# Reading a nanobody interface with an ISAs1 family transposase

The starting design is a nanobody modelled against a largely helical surface of an ISAs1 family transposase from Enterobacterales, possibly a single domain of it.

Target sequence: MELKKLMEHISIIPDYRQAWKVEHKLSDILLLTICAVISGAESWEDIEDFGETHLDFLKQYGDFENGIPVPDTIARVVSCISPAQFHECFINW

Starting design: QWQLVESGGGLVQAGGSLRLSCTASGFTVEDNPMAWYRQTAGNEREWVAFIFSDGGTNYAKSVKGRFTISRDNAKNTVYLQMNSLKPEDTAVYYCATLDFDSPNPFALHWGQGTPVTVSS

Modelled complex:
Amino acid sequence: MELKKLMEHISIIPDYRQAWKVEHKLSDILLLTICAVISGAESWEDIEDFGETHLDFLKQYGDFENGIPVPDTIARVVSCISPAQFHECFINW
Amino acid sequence: QWQLVESGGGLVQAGGSLRLSCTASGFTVEDNPMAWYRQTAGNEREWVAFIFSDGGTNYAKSVKGRFTISRDNAKNTVYLQMNSLKPEDTAVYYCATLDFDSPNPFALHWGQGTPVTVSS
């Protein structure tokens, strides 16, 4: 079935999504990353700093009741997706 | 090719106003986050404002309340309305967007810049 085949291709993406799922969704991490990078972030630590500084803005668009993910989590999530997947998430957001 | 062209810079007295334009080609400002940056001589570029595809905006603390970012999707153009200008606003102003084609997740596309001088 078409949906089942799509889910099988997505399931090849490793368990990293399950490890961070408890605290932050992929879409929330991508929101944070996009906003931070367009605002001048040049490192994963800069993304965390942006999140802490602009938390009220981010809460309008995503779930950050548990705060901001640590830099290693941000780096792992973003590094595991392709640039095309990253852009598509932004467009569909 | 993605291109960004800034215009509208110039010389203005302190307390005055100026409106910058950034026209995009190769992509739509509607579908991409857009930002303004500025750079003084000898310093790194600093972020000024951004506008999201849904129209959400955010500003650097030093300009909040004085500057307004906006866009005209029909003209594929982003604006920066700068009011209550101060000499410390003197800089070359750049518009920017994310470079989704780069292997560097922090990469941006930049325009050529438009200089703004605020005299006291």
């Amino acid at each position: 079935m078409e949906l089942k085949k799509l889910m099988e291709h997505i399931s090849i993406i490793p368990d990293y999504r399950q490890a961070w799922k408890v605290e932050h969704k992929l879409s929330d991490i991508l929101l944070l990353t996009i906003c931070a990078v367009i605002s001048g972030a040049e490192s994963w630590e800069d993304i965390e700093d942006f999140g802490e500084t602009h938390l009220d803005f981010l809460k309008q668009y995503g779930d950050f009741e548990n705060g901001i993910p640590v830099p290693d989590t941000i780096a792992r999530v973003v590094s595991c997706i392709s640039p095309a997947q990253f852009h598509e998430c932004f467009i569909n957001w | 090719q993605w291109q960004l062209v800034e215009s509208g810079g110039g010389l203005v007295q302190a307390g005055g106003s100026l409106r910058l334009s950034c026209t995009a080609s190769g992509f739509t400002v509607e579908d991409n986050p857009m930002a303004w940056y500025r750079q003084t001589a000898g310093n790194e570029r600093e972020w000024v404002a951004f506008i999201f595809s849904d129209g959400g905006t955010n500003y650097a603390k030093s300009v909040k309340g004085r500057f307004t970012i906006s866009r005209d999707n029909a003209k594929n153009t982003v604006y920066l309305q700068m009011n209550s200008l101060k000499p410390e606003d003197t800089a070359v102003y750049y518009c920017a967007t994310l470079d989704f084609d780069s292997p560097n997740p922090f990469a941006l596309h930049w325009g050529q810049g438009t200089p703004v001088t605020v005299s006291s």

Numbering runs sequentially along each chain, not by an antibody scheme. All three binder CDR loops gather around the target helix bearing I34, C35, V37 and I38. CDR1 also reaches target H87 and F90, CDR2 meets target F57, and CDR3 extends to target W44. From the framework, binder Y37 hydrogen-bonds to the target backbone.

All structures and binding outcomes here are computed, with none measured in the lab. Each variant is made from the current lead, initially the starting design, and compared with it.

## 1. F52L

Binder F52, in CDR2, lies against target I34, C35, F90 and W93. What happens when its ring gives way to a smaller leucine?

Result: Computed binding goes up sharply, and F52L is carried forward in the current lead. L52 keeps only the contact with target C35, while binder P33 gains target I34 and binder F106 loses target A41. The ring may have crowded this site, with leucine letting the loops settle more comfortably.

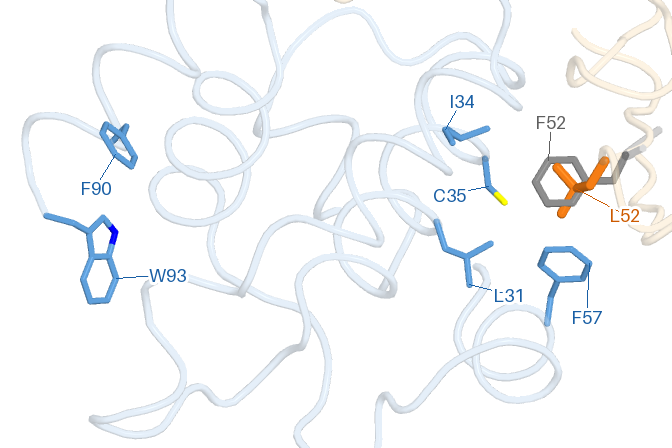
F52L, with the old side chain in gray, the new one in orange, and target residues including I34, C35, F90 and W93 in blue. Here and below, any dashes link polar atoms that lie close in one sampled model; the description keeps to bonds found in a majority of the models.

## 2. F50V

In CDR2, binder F50 spans the target's C35, I38, F50 and F57. How does a short, branched valine fare in its place?

Result: The variant ranks far lower, and the binder cannot be placed reliably on the target. Valine probably lacks the reach to bridge the central helix and the neighboring target rings.

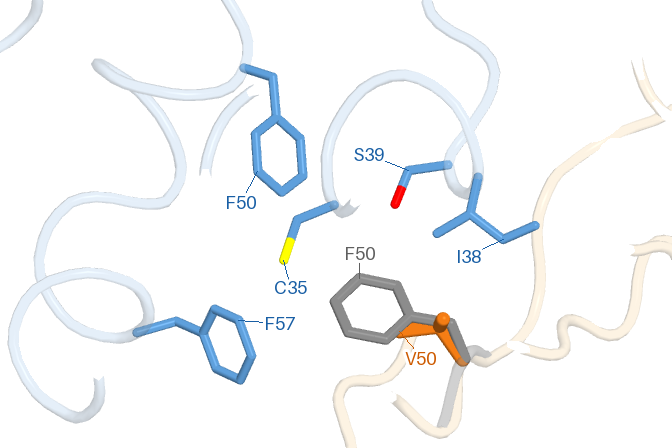
F50V laid onto the earlier design's pose, with target C35, I38, S39, F50 and F57.

## 3. L52Y

Binder L52 touches target C35. What follows if this CDR2 position takes a tyrosine, with its ring and polar hydroxyl?

Result: Predicted binding is greatly reduced, and no dependable pose emerges. Since leucine outranks both phenylalanine and tyrosine, the space seems poorly suited to a ring, and burying a hydroxyl could add to the cost.

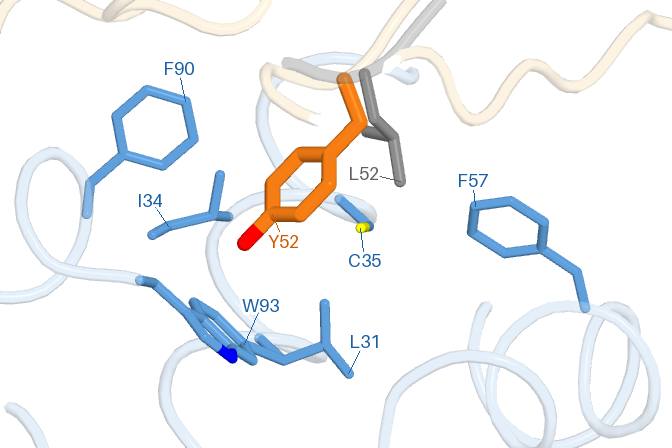
L52Y among target L31, I34, C35, F57, F90 and W93.

## 4. A96F

At the base of CDR3, binder A96 only grazes target I38. What does a much larger phenylalanine do here?

Result: It underperforms in silico by a wide margin. F96 contacts target I38, and binder P33, P105 and F106 gain contacts too. However, binder Y37 loses its hydrogen bonds to the backbone of target I38 and G40, and binder L108 leaves target V37. The added bulk probably levers these residues away.

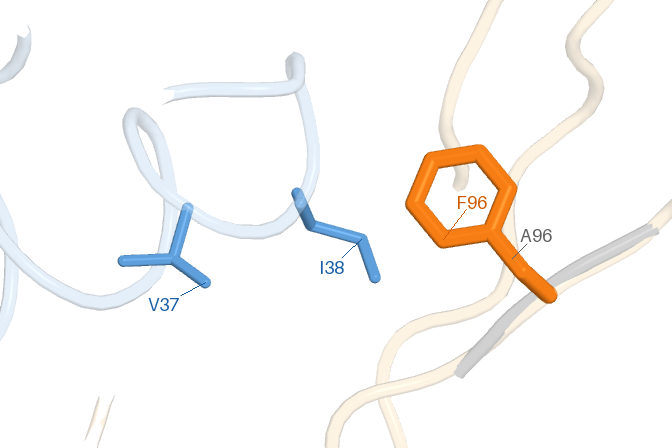
A96F near target V37 and I38, with the old binder laid onto the new pose.

## 5. L108K

Binder L108, in CDR3, rests on target V37 and I38. How does a flexible, positively charged lysine compare?

Result: Predicted binding is essentially unchanged, and the current lead keeps leucine. K108 loses target I38 but still touches V37 and hydrogen-bonds to its backbone. Binder D31 and P33 gain target I91 and I38, respectively, and binder N32 makes a hydrogen bond to target H87. Gains and losses may roughly cancel.

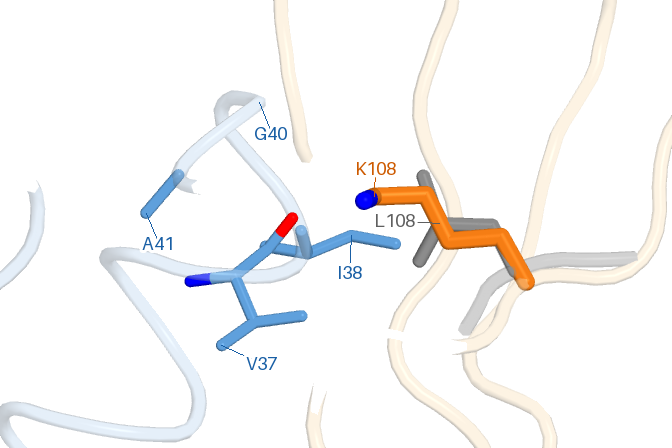
L108K beside target V37, I38, G40 and A41, with the old binder laid onto the new pose.

## 6. N58T

Binder N58 sits against target F57 from CDR2. What is the effect of threonine, also polar but branched near the backbone?

Result: The variant is predicted to bind worse. T58 only brushes target H54 and F57, although binder F50 gains target S39. Asparagine's longer, flat amide probably covers the ring of target F57 more fully.

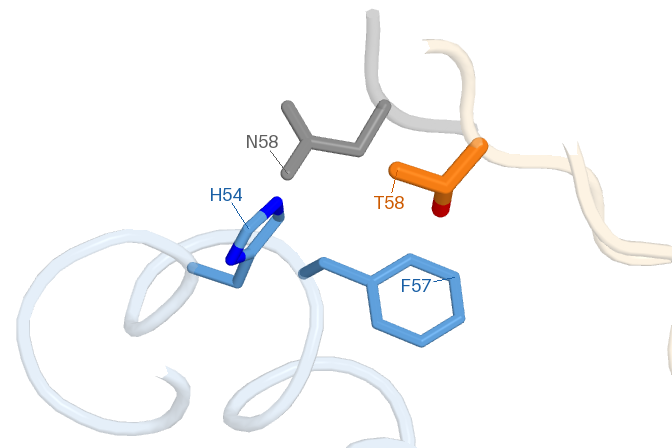
N58T with target H54 and F57.

## 7. F50L

The ring of binder F50 contacts the target's C35, I38, F50 and F57. How does leucine, one carbon larger than valine, perform there?

Result: Computed binding goes down. Of those partners, L50 retains only target I38, while elsewhere binder F106 picks up target A41. Being hydrophobic appears insufficient without the ring's breadth.

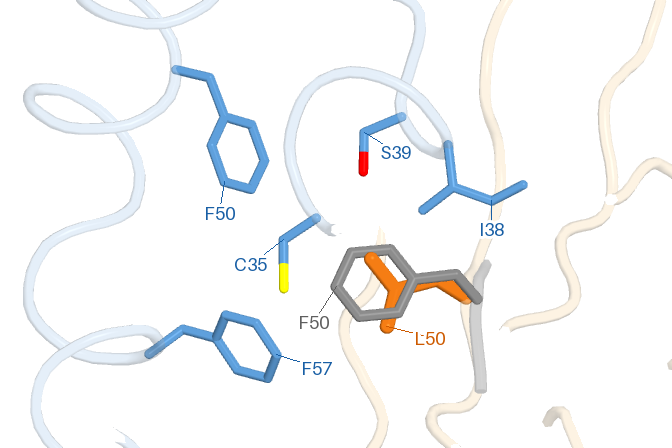
F50L facing target C35, I38, S39, F50 and F57.

## 8. L108Y

Binder L108 covers target V37 and I38. What happens with tyrosine, which offers both a broad surface and a hydrogen-bonding group?

Result: This variant ranks much lower. Y108 keeps both partners and hydrogen-bonds to the backbone of target V37, while binder P33 and F106 gain target I38 and A41, respectively. These contacts do not explain the drop.

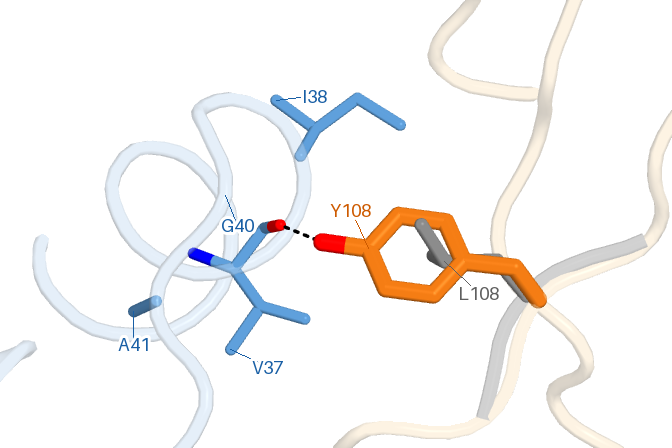
L108Y beside target V37, I38, G40 and A41, with the old binder laid onto the new pose.

## 9. F50G

Binder F50 links target C35 and I38 with the target's F50 and F57. What comes of removing its side chain with glycine?

Result: Computed binding goes down steeply. G50 scarcely reaches target I38, and binder Y37 loses its hydrogen bonds to the target backbone. Binder P33 trades target I34 for I38, and binder W47 gains target G40. The interface seems to shift around the vacated space.

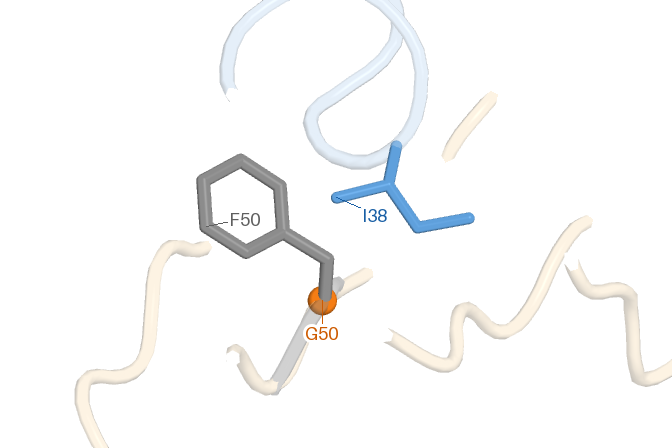
F50G near target I38, with the old binder laid onto the new pose.

## 10. D54N

Binder D54, in CDR2, makes marginal contact with target Y61. Does it matter if this charged residue becomes a neutral asparagine of similar shape?

Result: Predicted binding is improved, so D54N joins F52L in the current lead. N54 now rests against target Y61. A neutral amide sheds water more easily than a carboxylate, which may allow the closer approach to the ring.

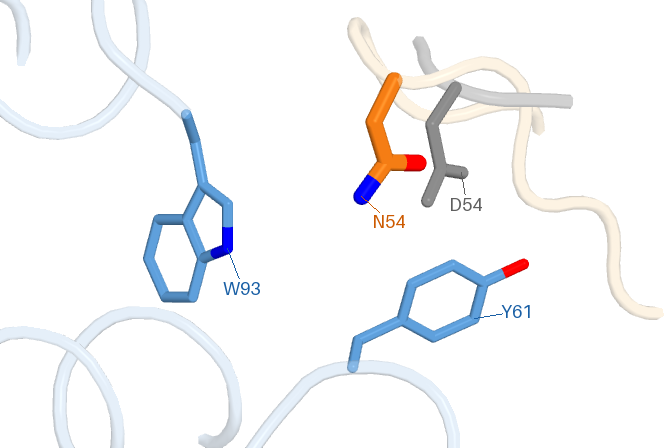
D54N with target Y61 and W93.

## 11. G56L

Binder G56, also in CDR2, lies just within reach of target Y61. What does adding a leucine side chain do?

Result: The variant underperforms the current lead in silico. L56 contacts target Y61, but binder N54 loses that same partner and binder L52 loses target C35. Leucine appears to win its contact by displacing its neighbors.

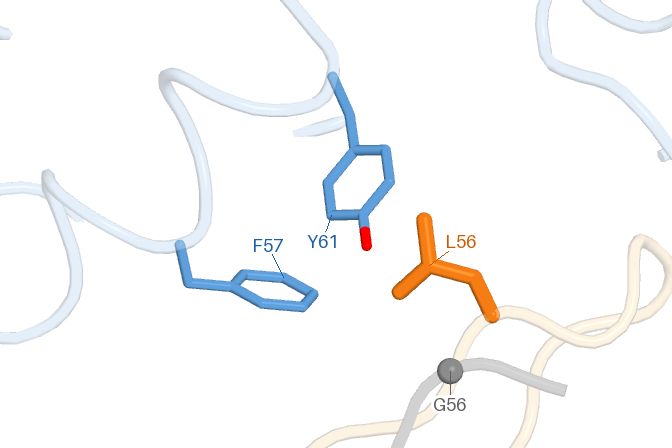
G56L next to target F57 and Y61.

## 12. F50M

In the current lead, binder F50 touches target C35, I38 and F57. How does a long, flexible methionine compare?

Result: It is predicted to bind worse. M50 reaches target I38 and F57 but misses C35, while binder F106 gains target A41. Taken with valine, leucine and glycine, this suggests that the site favors a broad, rigid ring.

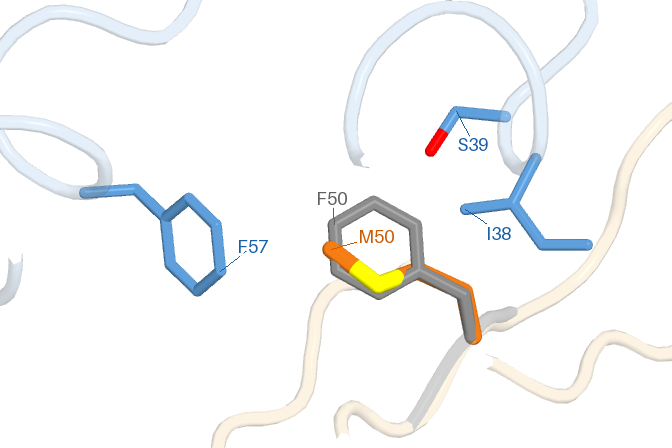
F50M with target I38, S39 and F57, the old binder laid onto the new pose.

## 13. G56A

Binder G56 has only a glancing contact with target Y61. What if it gains just a methyl group, as alanine?

Result: The variant ranks about the same, and glycine stays. A56 meets target F57 and Y61, while binder N54 loses target Y61. This looks like an even trade, and unlike leucine, alanine leaves binder L52 on target C35.

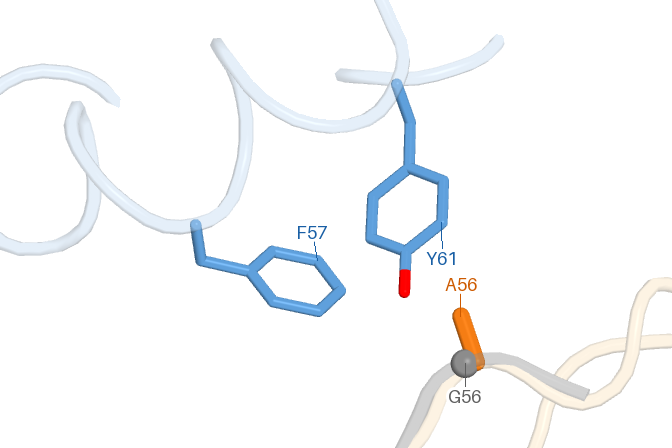
G56A next to target F57 and Y61.

## 14. S53I

Binder S53, in CDR2, skims target F90 in the current lead. How does a hydrophobic isoleucine fare beside that ring?

Result: Predicted binding is reduced. I53 makes fuller contact with target F90 and nothing is lost elsewhere, so the contacts leave the outcome unexplained.

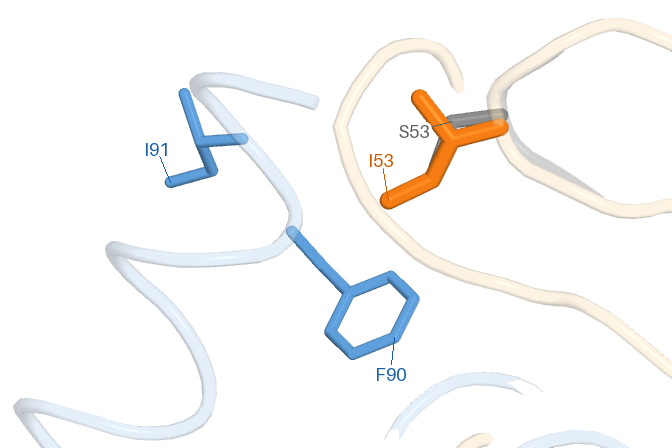
S53I alongside target F90 and I91.

## 15. N32D

In CDR1, binder N32 hydrogen-bonds to target H87. What happens when its amide becomes the carboxylate of aspartate?

Result: The variant ranks lower, although D32 still hydrogen-bonds to target H87. The contacts show no cause, but partly burying a charge may cost more than the bond returns.

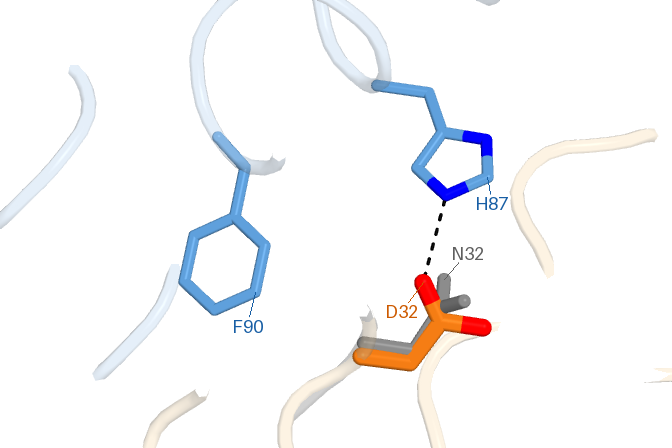
N32D with target H87 and F90.

## 16. A96L

Binder A96 sits at the fringe of target I38. What is the effect of leucine, intermediate in size between alanine and phenylalanine?

Result: Computed binding goes down. L96 contacts target I38, and binder D31, S53 and F100 gain interactions around target H87 and F90, but binder L108 loses target V37 and I38. As with phenylalanine, bulk here seems to push binder L108 out of place.

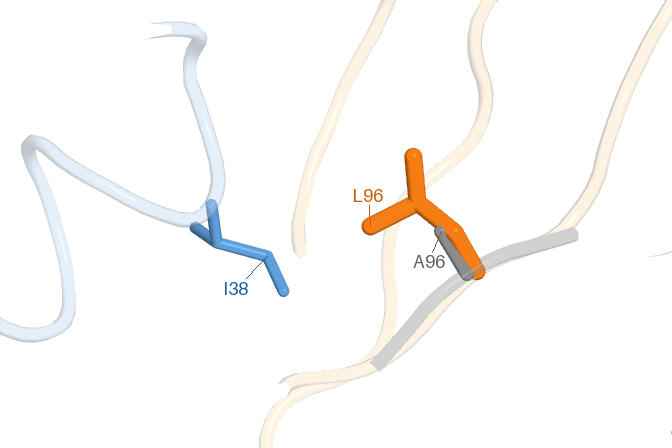
A96L beside target I38.

## 17. P33W

Binder P33, in CDR1, nestles against target I34 and F90. How does the design respond to a large, aromatic tryptophan here?

Result: It is predicted to bind far worse, and its position on the target is uncertain. Tryptophan probably overfills the space, and losing proline's rigidity may also alter the loop.

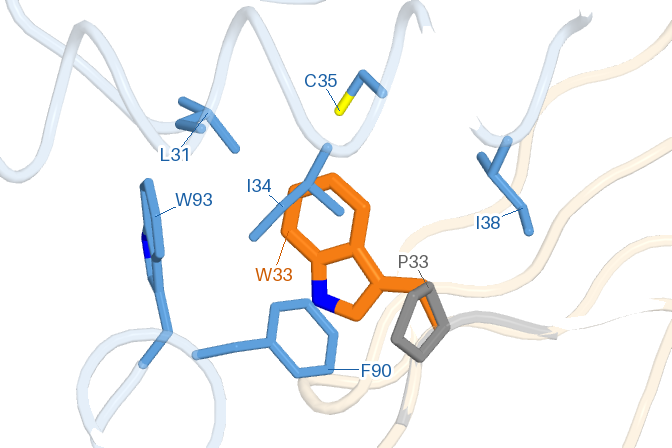
P33W laid onto the earlier design's pose, with target L31, I34, C35, I38, F90 and W93.

## 18. L108F

Binder L108 leans on target V37 and I38. How does phenylalanine, a ring without tyrosine's hydroxyl, perform?

Result: The variant underperforms in silico. F108 keeps both partners, and binder S53, P105 and F106 gain interactions, so the contacts do not account for the decline. With both rings ranking lower and lysine tolerated, this position may prefer a flexible, nonaromatic chain.

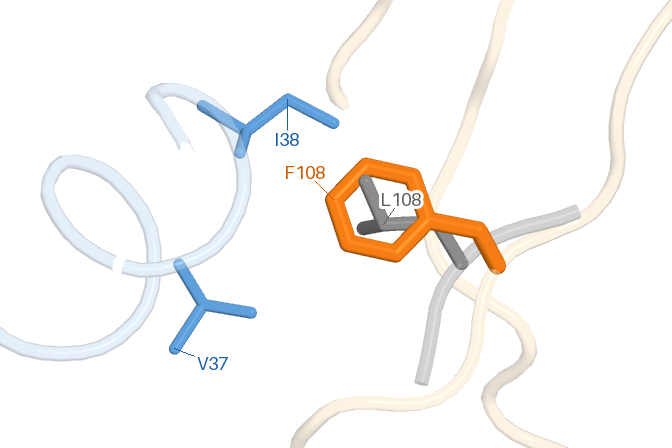
L108F against target V37 and I38.

## 19. N32L

Binder N32 forms a hydrogen bond with target H87. What follows when leucine, similar in size but nonpolar, replaces it?

Result: Predicted binding is reduced. L32 contacts target F90 but cannot hydrogen-bond to H87. Together with the aspartate variant, this suggests a preference for a side chain that is polar yet uncharged.

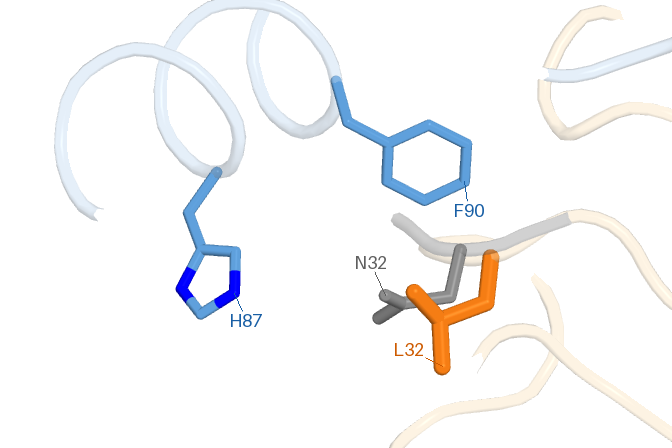
N32L with target H87 and F90.

## The final design and what the target wants

The best design overall is F52L/D54N. It is predicted to bind far better than the starting design, and its interface is modelled with moderate confidence.

Final design: QWQLVESGGGLVQAGGSLRLSCTASGFTVEDNPMAWYRQTAGNEREWVAFILSNGGTNYAKSVKGRFTISRDNAKNTVYLQMNSLKPEDTAVYYCATLDFDSPNPFALHWGQGTPVTVSS

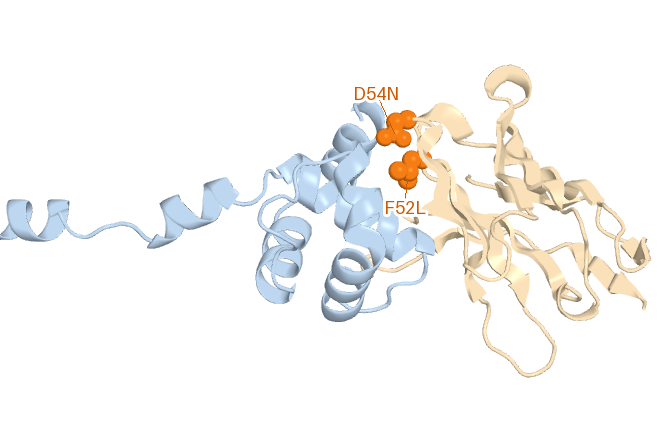
The whole final complex, with the target in pale blue, the binder in pale orange, and the side chains changed by F52L/D54N as orange spheres.

The predictions favor a closely fitted hydrophobic cover over target I34, C35, V37 and I38. On the binder, that means phenylalanine at 50 to bridge to target F57, leucine at 52, compact proline at 33 and small alanine at 96. Position 108 accepts leucine or lysine. Binder A35, W47, L98, F100, P105 and F106 supply further contacts, and binder Y37 hydrogen-bonds to the target backbone, though no variant edits these positions.

Around this core, the predictions favor neutral polar side chains on the binder: asparagine at 32 for target H87, at 54 for target Y61 and at 58 for target F57, with serine at 53. Binder position 56 does best as glycine or alanine.

They disfavor rings at binder positions 52 and 108, added bulk at 33, 53 and 96, leucine at 56, loss of the ring at 50, and negative charge at 32 or 54. Several variants gain contacts yet rank lower, so a new contact is best judged by how well the side chain fits and what it displaces.